The starting design was a 120-residue nanobody modelled against a DUF2188 domain-containing protein from Rhizobiaceae. It sat across the target's N-terminal loop, a helix and the loop following that helix.

Target sequence: MPNFNYKRAAGIYSGKTTFRSASAPRYRRFETAAEAVQFAVEELSGATQRGCVLEMDELRLNHTQIVELYESAAFPLARRER

Starting nanobody: QVQLVESGGGLVQAGGSLRLSCAASGFTFNLNGMAWYRQAPGKQRELVAAIFRIGLIVYADFVKGRFTISRGNAKNTVYLQMNSLSVEDTAVYYCATRLRLPSGRSEDYWGQGTQVTVSS

Backbone model:
């Protein structure tokens, strides 16, 4: 299966998902997948967070997988309190 | 209660192979990811490889296809097969896991380490 790499560039698709949302789905590129994972867990919240997708080359990772990467002993960044 | 015990280290000549094992207990092994780290004298501990419950695998760039992480859920053991070893691979190798506690807090747990020494 494809290998994940915390140091490779990755993006986050953060879906707006409510019928009241005025904005289109957002995409934000990060220089490292570790930063993307951290952003998704520490900066997003609610339905936006639960609906986001990490994209890295051919990989698409859902919220549950993103949380697993964040809560791993392998996670390379200092976690911030929220 | 959580215990991680590494074994399989030793002295090997450059170009050789070793297989490390990490026996785990005190948590639900098959529901949690496992990682291997290493630390050489005077250097910071660095990730070598990780394996996640969904089969996703991470390798550090320096591994360059030489190492393979795997797990045996029936034996509560994670493995690191190390091939084509060089002097730069000399280090203490640790296995680790991060567990979410009932309080909602997450903590890292580390084994005692196993020494790998590669001679030229």
């Amino acid at each position: 299966m494809p290998n994940f790499n915390y140091k490779r560039a990755a993006g986050i698709y953060s879906g707006k998902t409510t019928f009241r949302s005025a904005s289109a789905p957002r995409y934000r590129r990060f220089e490292t997948a570790a930063e993307a994972v951290q952003f998704a867990v520490e900066e997003l919240s609610g339905a936006t967070q639960r609906g986001c997708v990490l994209e890295m080359d051919e990989l698409r990772l859902n919220h549950t997988q993103i949380v697993e990467l964040y809560e791993s002993a392998a996670f390379p960044l200092a976690r911030r309190e929220r | 209660q959580v215990q991680l015990v590494e074994s399989g280290g030793g002295l090997v000549q450059a170009g050789g192979s070793l297989r490390l094992s990490c026996a785990a207990s005190g948590f639900t092994f098959n529901l949690n990811g496992m990682a291997w780290y290493r630390q050489a004298p005077g250097k910071q501990r660095e990730l070598v490889a990780a394996i996640f419950r969904i089969g996703l695998i991470v390798y550090a760039d320096f591994v360059k296809g030489r190492f393979t992480i795997s797990r045996g859920n029936a034996k509560n053991t994670v493995y690191l097969q190390m091939n084509s070893l060089s002097v730069e691979d000399t280090a203490v190798y640790y296995c680790a896991t991060r567990l979410r506690l009932p309080s909602g807090r997450s903590e890292d747990y580390w084994g005692q380490g196993t020494q790998v020494t590669v001679s030229s």

Residues are numbered sequentially along each chain, not by an antibody scheme. All structures and binding outcomes described here were predicted by computation, and none was measured in a laboratory.

In the nanobody's CDR2, Phe52, Arg53 and Ile54 met the target helix around Gln65, Glu68 and Leu69, while Leu56, Ile57 and Val58 ran alongside target Phe4. Framework residues Tyr37 and Leu47 covered target Ala74, and framework Asp61 hydrogen-bonded to target Asn5. From CDR3, Arg98, Arg100 and Ser106 converged on target Glu71.

## Variant 1: I54V

I54V in CDR2 ranked far lower than the starting design. Ile54 had rested against target Gln65, and with valine the complex could not be modelled reliably. Valine is only one carbon smaller, and that contact does not explain so large an effect.

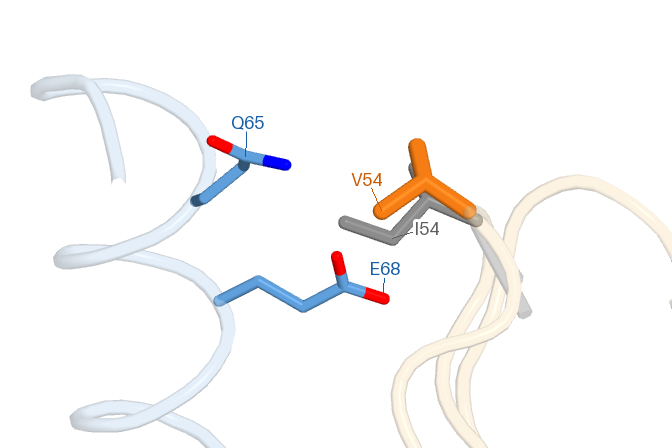
The I54V edit beside target Gln65 and Glu68, with the old side chain in gray, the new one in orange and target residues in blue. Throughout, dashed lines are the polar contacts of just the one model drawn; only those that persist from model to model count as bonds in the text.

## Variant 2: Y59K and D108T

Together, Y59K in CDR2 and D108T in CDR3 were predicted to be harmless but brought no gain, so neither was kept. Both positions were peripheral before and after: residue 59 grazed target Asn3, Phe4 and Asn5, and residue 108 only just reached target Ala73.

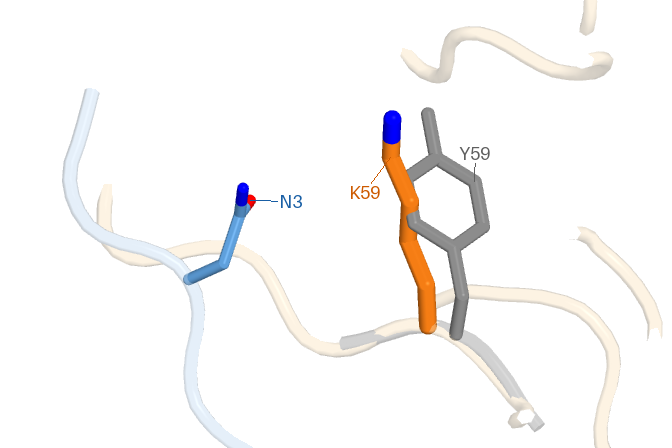
The Y59K edit with target Asn3.

## Variant 3: Y59K

On its own, Y59K was strongly disfavored by the calculation. Tyr59 had only brushed the target's N-terminal loop, yet with lysine the nanobody found no dependable placement. Comparison with the previous variant suggests that D108T offset the lysine, though the contacts do not show how.

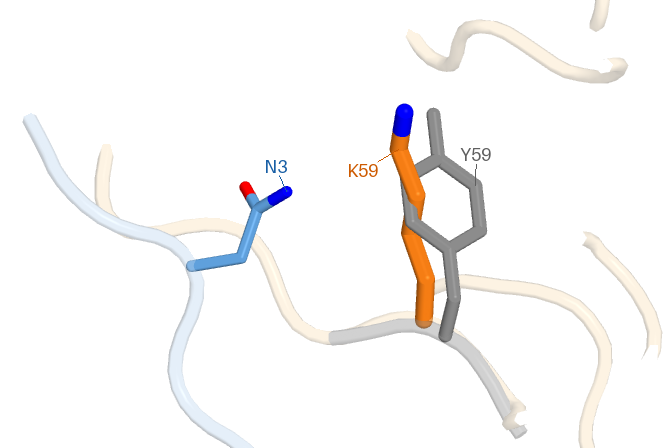
Target Asn3 and the Y59K edit in close-up.

## Variant 4: R98Y

Predicted affinity decreased sharply with R98Y in CDR3. Arg98 had lain against target Glu71, Ser72, Ala73 and Arg79, forming a salt bridge to Glu71 despite the nearby positive charge of Arg79. The tyrosine variant gave no trustworthy complex. A rigid ring may fit poorly where a long, flexible side chain had followed the target surface.

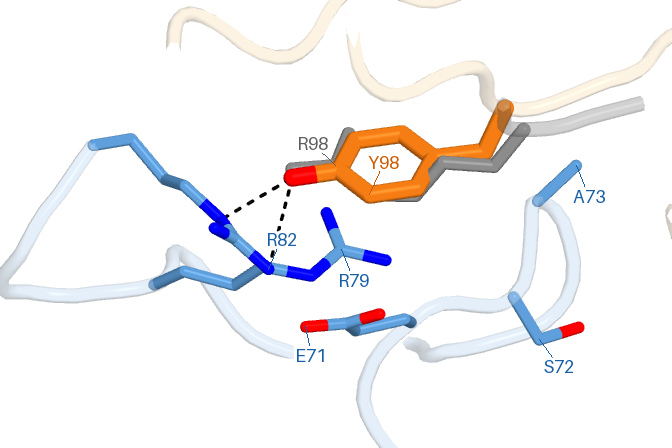
The R98Y edit among target Glu71, Ser72, Ala73, Arg79 and Arg82.

## Variant 5: I57T and Y59K

The CDR2 pair I57T and Y59K ranked worse than the starting design. Ile57 had made a main-chain hydrogen bond with the backbone of target Phe4, with Tyr59 at the edge of the same loop. The new binding arrangement was too uncertain to show what became of either contact.

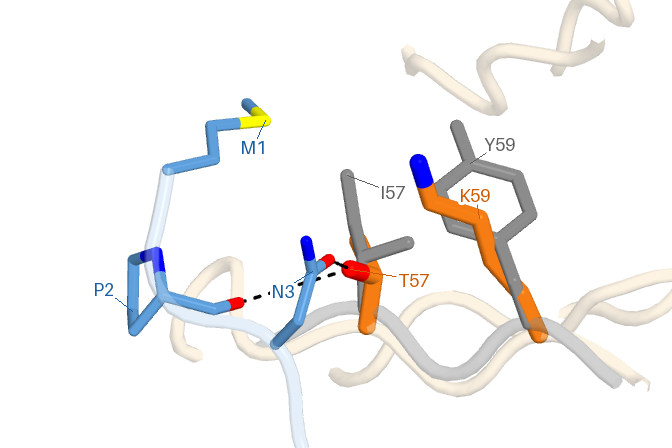
The I57T and Y59K edits beside target Met1, Pro2 and Asn3.

## Variant 6: R53S

R53S in CDR2 ranked higher, and this variant became the working design. Arg53 had hydrogen-bonded to target Glu68 through its backbone. Serine kept that bond and added one from its side chain, suggesting that a short hydroxyl was better placed for this carboxylate than a long, charged arginine.

Elsewhere, binder Leu56 gained contact with target Leu59. Binder Tyr37 stopped pressing against target Ala73, and binder Asp61 lost its bond to target Asn5.

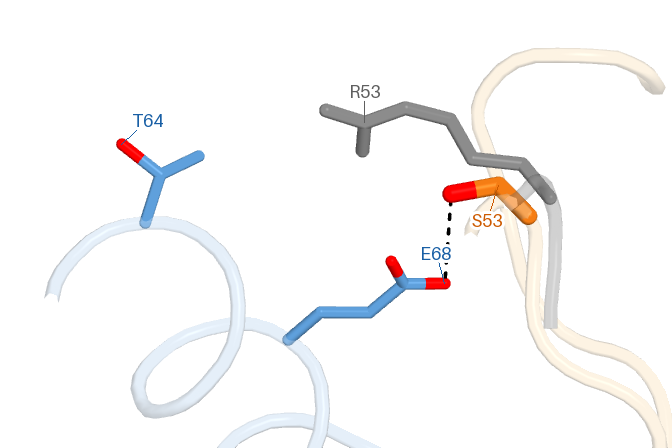
The R53S edit with target Thr64 and Glu68.

## Variant 7: T97W

T97W in CDR3 was predicted to be harmful to the working design. Thr97 had lightly touched target Ala73, whereas tryptophan made no consistent target contact. Target Glu71 lost its salt bridge to binder Arg98 and its hydrogen bond to binder Ser106, and binder Leu56 parted from target Leu59. The bulky ring probably disturbed its neighbors while offering nothing in return.

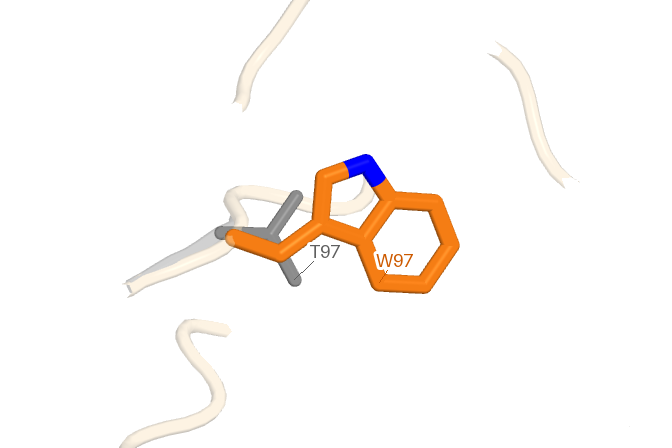
The T97W edit, with the old binder laid onto the new pose and no target residue near enough to draw.

## Variant 8: F52Q and Y59N

Combining F52Q and Y59N in CDR2 gave a variant that ranked lower. In the working design, Phe52 had contacted target Tyr6, Glu68, Leu69 and Ser72, of which glutamine retained only Glu68 and Leu69. Binder residue 59 traded its packing against target Asn3 for a backbone hydrogen bond with target Phe4.

Binder Asp61 regained target Asn5, but binder Leu56 lost target Leu59, and binder Arg98 lost its salt bridge. A polar amide may suit position 52 less well than a nonpolar group, although the edits were not separated.

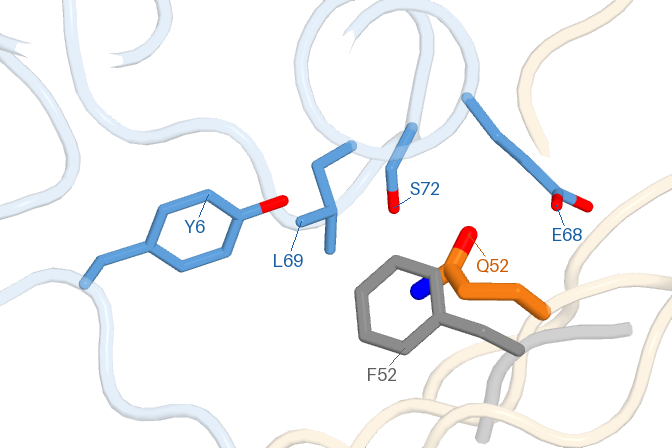
The F52Q edit amid target Tyr6, Glu68, Leu69 and Ser72.

## Variant 9: F52Y and T97V

The calculation heavily disfavored F52Y in CDR2 together with T97V in CDR3. Phe52 had sat closely against the target helix and Thr97 at the margin of target Ala73, but the variant could not be placed with confidence. The added hydroxyl at 52 might have been hard to bury, or the one removed at 97 might have supported the loop.

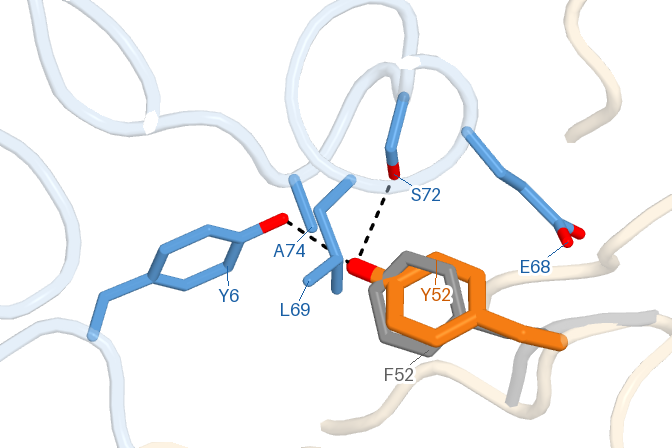
The F52Y edit with target Tyr6, Glu68, Leu69, Ser72 and Ala74.

## Variant 10: G55D

G55D in CDR2 ranked far worse. Gly55 had made only glancing contact with target Met1, and no reliable complex emerged with aspartate. Glycine permits backbone angles that other residues resist, so the cost may have come from the shape of the loop.

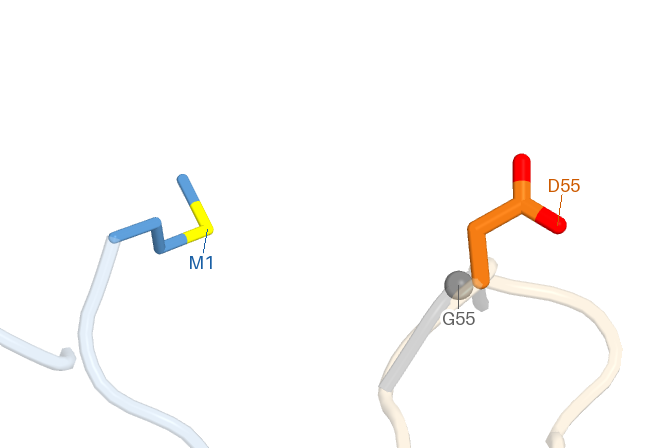
The G55D edit next to target Met1.

## Variant 11: G33A

Predicted affinity increased with G33A in CDR1, which joined R53S in the working design. Gly33 had just reached target Glu68, and alanine also brushed target Ser72. Binder Asp61 recovered its hydrogen bond to target Asn5, while binder Phe52 lost contact with target Tyr6. The methyl group may have filled a small gap or steadied CDR1, but such light contacts do not settle the reason.

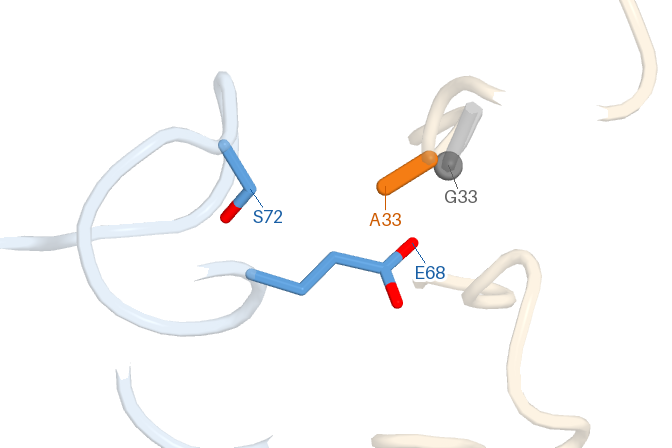
The G33A edit near target Glu68 and Ser72.

## Variant 12: L56I

L56I in CDR2 was predicted to be very harmful. Leu56 had nestled in a hydrophobic patch formed by target Phe4, Leu59, Leu61 and Leu69, and isoleucine left the binding mode unresolved. The two side chains are equal in size, but isoleucine branches closer to the backbone, so shape probably mattered here as well as hydrophobicity.

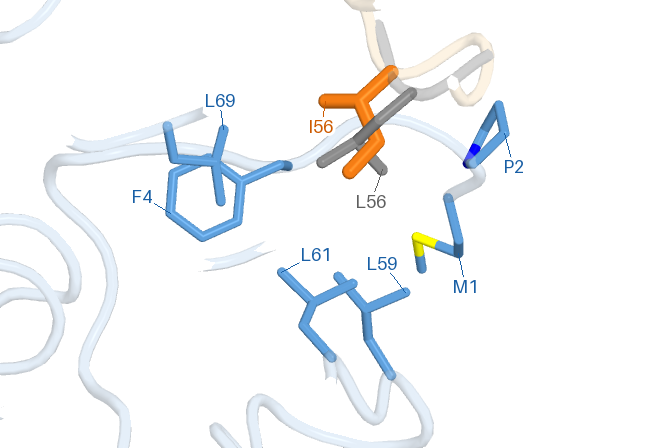
The L56I edit among target Met1, Pro2, Phe4, Leu59, Leu61 and Leu69.

## Variant 13: A35S

With A35S in CDR1, the nanobody ranked lower than the working design. Ala35 had faint contact with target Ala74, and serine extended this, just as faintly, to target Ser72 and Ala73. Its hydroxyl gained no hydrogen bond to the target, so it may have been shielded from water without compensation.

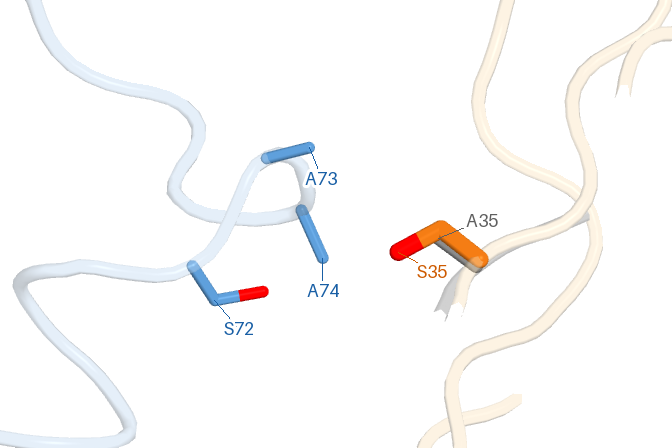
The A35S edit facing target Ser72, Ala73 and Ala74.

## Variant 14: R100W

R100W in CDR3 brought a large decrease in predicted affinity. Arg100 had formed a salt bridge with target Glu71, and the tryptophan variant had no well-defined position on the target. A neutral indole cannot replace that charge pairing, which plausibly accounts for the loss, though its bulk could also have contributed.

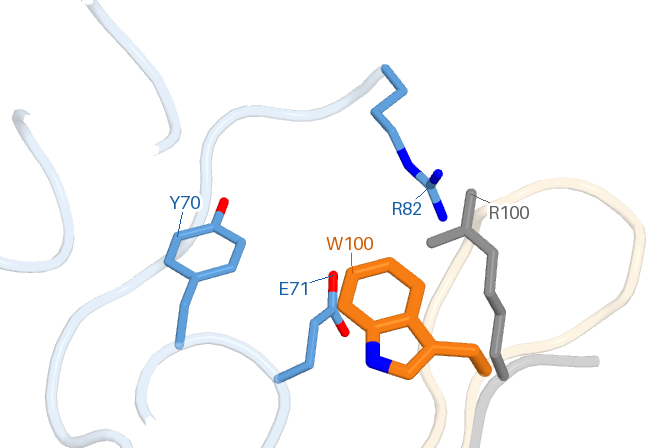
The R100W variant laid onto the earlier design's pose, with target Tyr70, Glu71 and Arg82.

## Variant 15: S53R and I57T

S53R and I57T, both in CDR2, together ranked much worse. The restored arginine leaned on target Glu68 and kept the backbone hydrogen bond, but serine's side-chain bond was gone. Thr57 only skimmed target Phe4, without the backbone pairing that Ile57 had made. Undoing the helpful R53S probably explained part of the drop, and a looser hold on the N-terminal loop may have added to it.

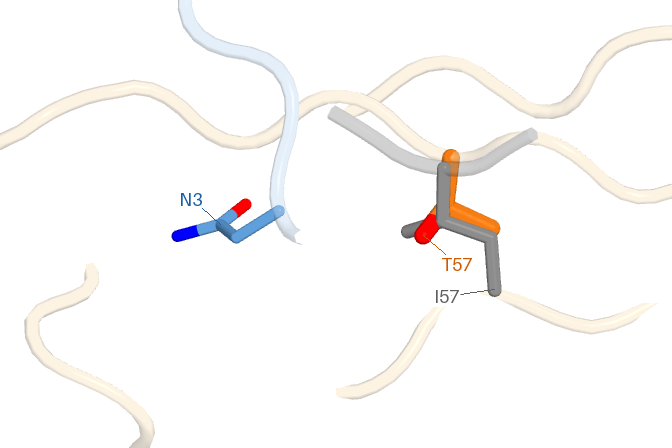
The I57T edit alongside target Asn3.

## Variant 16: R98F

The CDR3 edit R98F was strongly disfavored by the calculation. Arg98 had still spanned target Glu71, Ser72, Ala73 and Arg79, with its salt bridge to Glu71 intact. Phenylalanine, like tyrosine earlier, yielded no credible complex. This reinforced the inference that an aromatic ring suits the site poorly, even though it removes a positive charge near target Arg79.

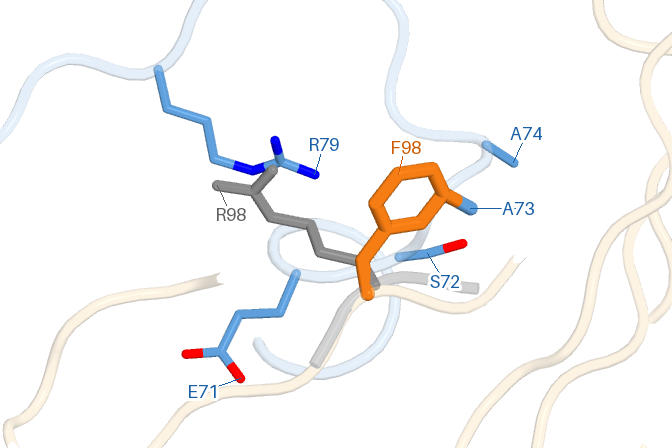
The R98F edit with target Glu71, Ser72, Ala73, Ala74 and Arg79.

## Variant 17: F52M and I54D

With F52M and I54D in CDR2, the variant ranked far higher, and both edits entered the working design. Met52 preserved phenylalanine's contacts with target Glu68, Leu69 and Ser72. Ile54 had lain against target Gln65 and Glu68, with a backbone hydrogen bond to the latter. Asp54 instead hydrogen-bonded to Gln65, while bringing its negative charge close to that of Glu68.

Binder Ala33 now settled against target Glu68 and bonded to it through its backbone, and binder Ile57 gained contact with target Asn3. Binder Arg98 lost its salt bridge to target Glu71. A flexible methionine and a new polar bond may have let the loops seat better on the helix, but neither edit can be credited alone.

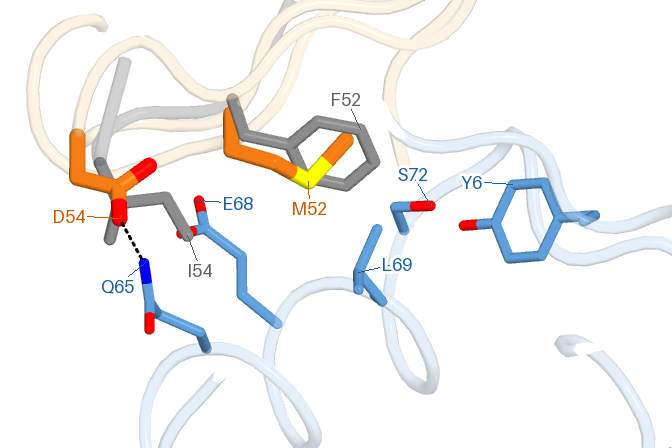
The F52M and I54D edits with target Tyr6, Gln65, Glu68, Leu69 and Ser72.

## What the predictions favored

Variant 17 was the best design overall. It carried G33A, F52M, R53S and I54D and ranked far better than the start, with a confidently predicted interface.

Final nanobody: QVQLVESGGGLVQAGGSLRLSCAASGFTFNLNAMAWYRQAPGKQRELVAAIMSDGLIVYADFVKGRFTISRGNAKNTVYLQMNSLSVEDTAVYYCATRLRLPSGRSEDYWGQGTQVTVSS

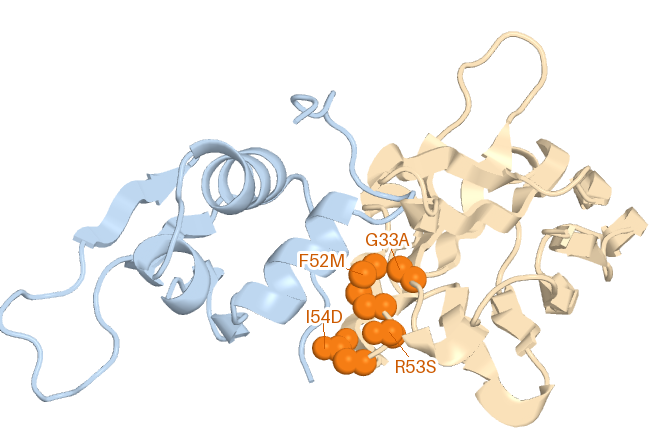
The whole final complex, with the target in pale blue, the binder in pale orange and side chains that differ from the start as orange spheres.

Around target Glu68, the predictions favored small binder residues able to approach closely and hydrogen-bond: Ala33 through its backbone, and Ser53 through both backbone and hydroxyl. Next to them, the preferred combination was nonpolar Met52 over target Leu69 with Asp54 bonding to target Gln65.

The target's hydrophobic patch was best served by leucine at binder position 56. Binder Ile57, Val58, Tyr59 and Asp61 held the N-terminal loop through packing and hydrogen bonds, including the backbone pairing with target Phe4, while framework Tyr37 and Leu47 covered target Ala74. In CDR3, arginine was favored at both 98 and 100. Arg100 supplied a salt bridge to target Glu71, whereas Arg98 ended without one and may have mattered more for its reach and flexibility.

The predictions argued against aromatic replacements at binder positions 97, 98 and 100, aspartate in place of Gly55, serine at 35, and lysine alone at 59. Even the conservative I54V and L56I carried large predicted penalties, so chemical similarity was a poor guide to which edits this interface would tolerate.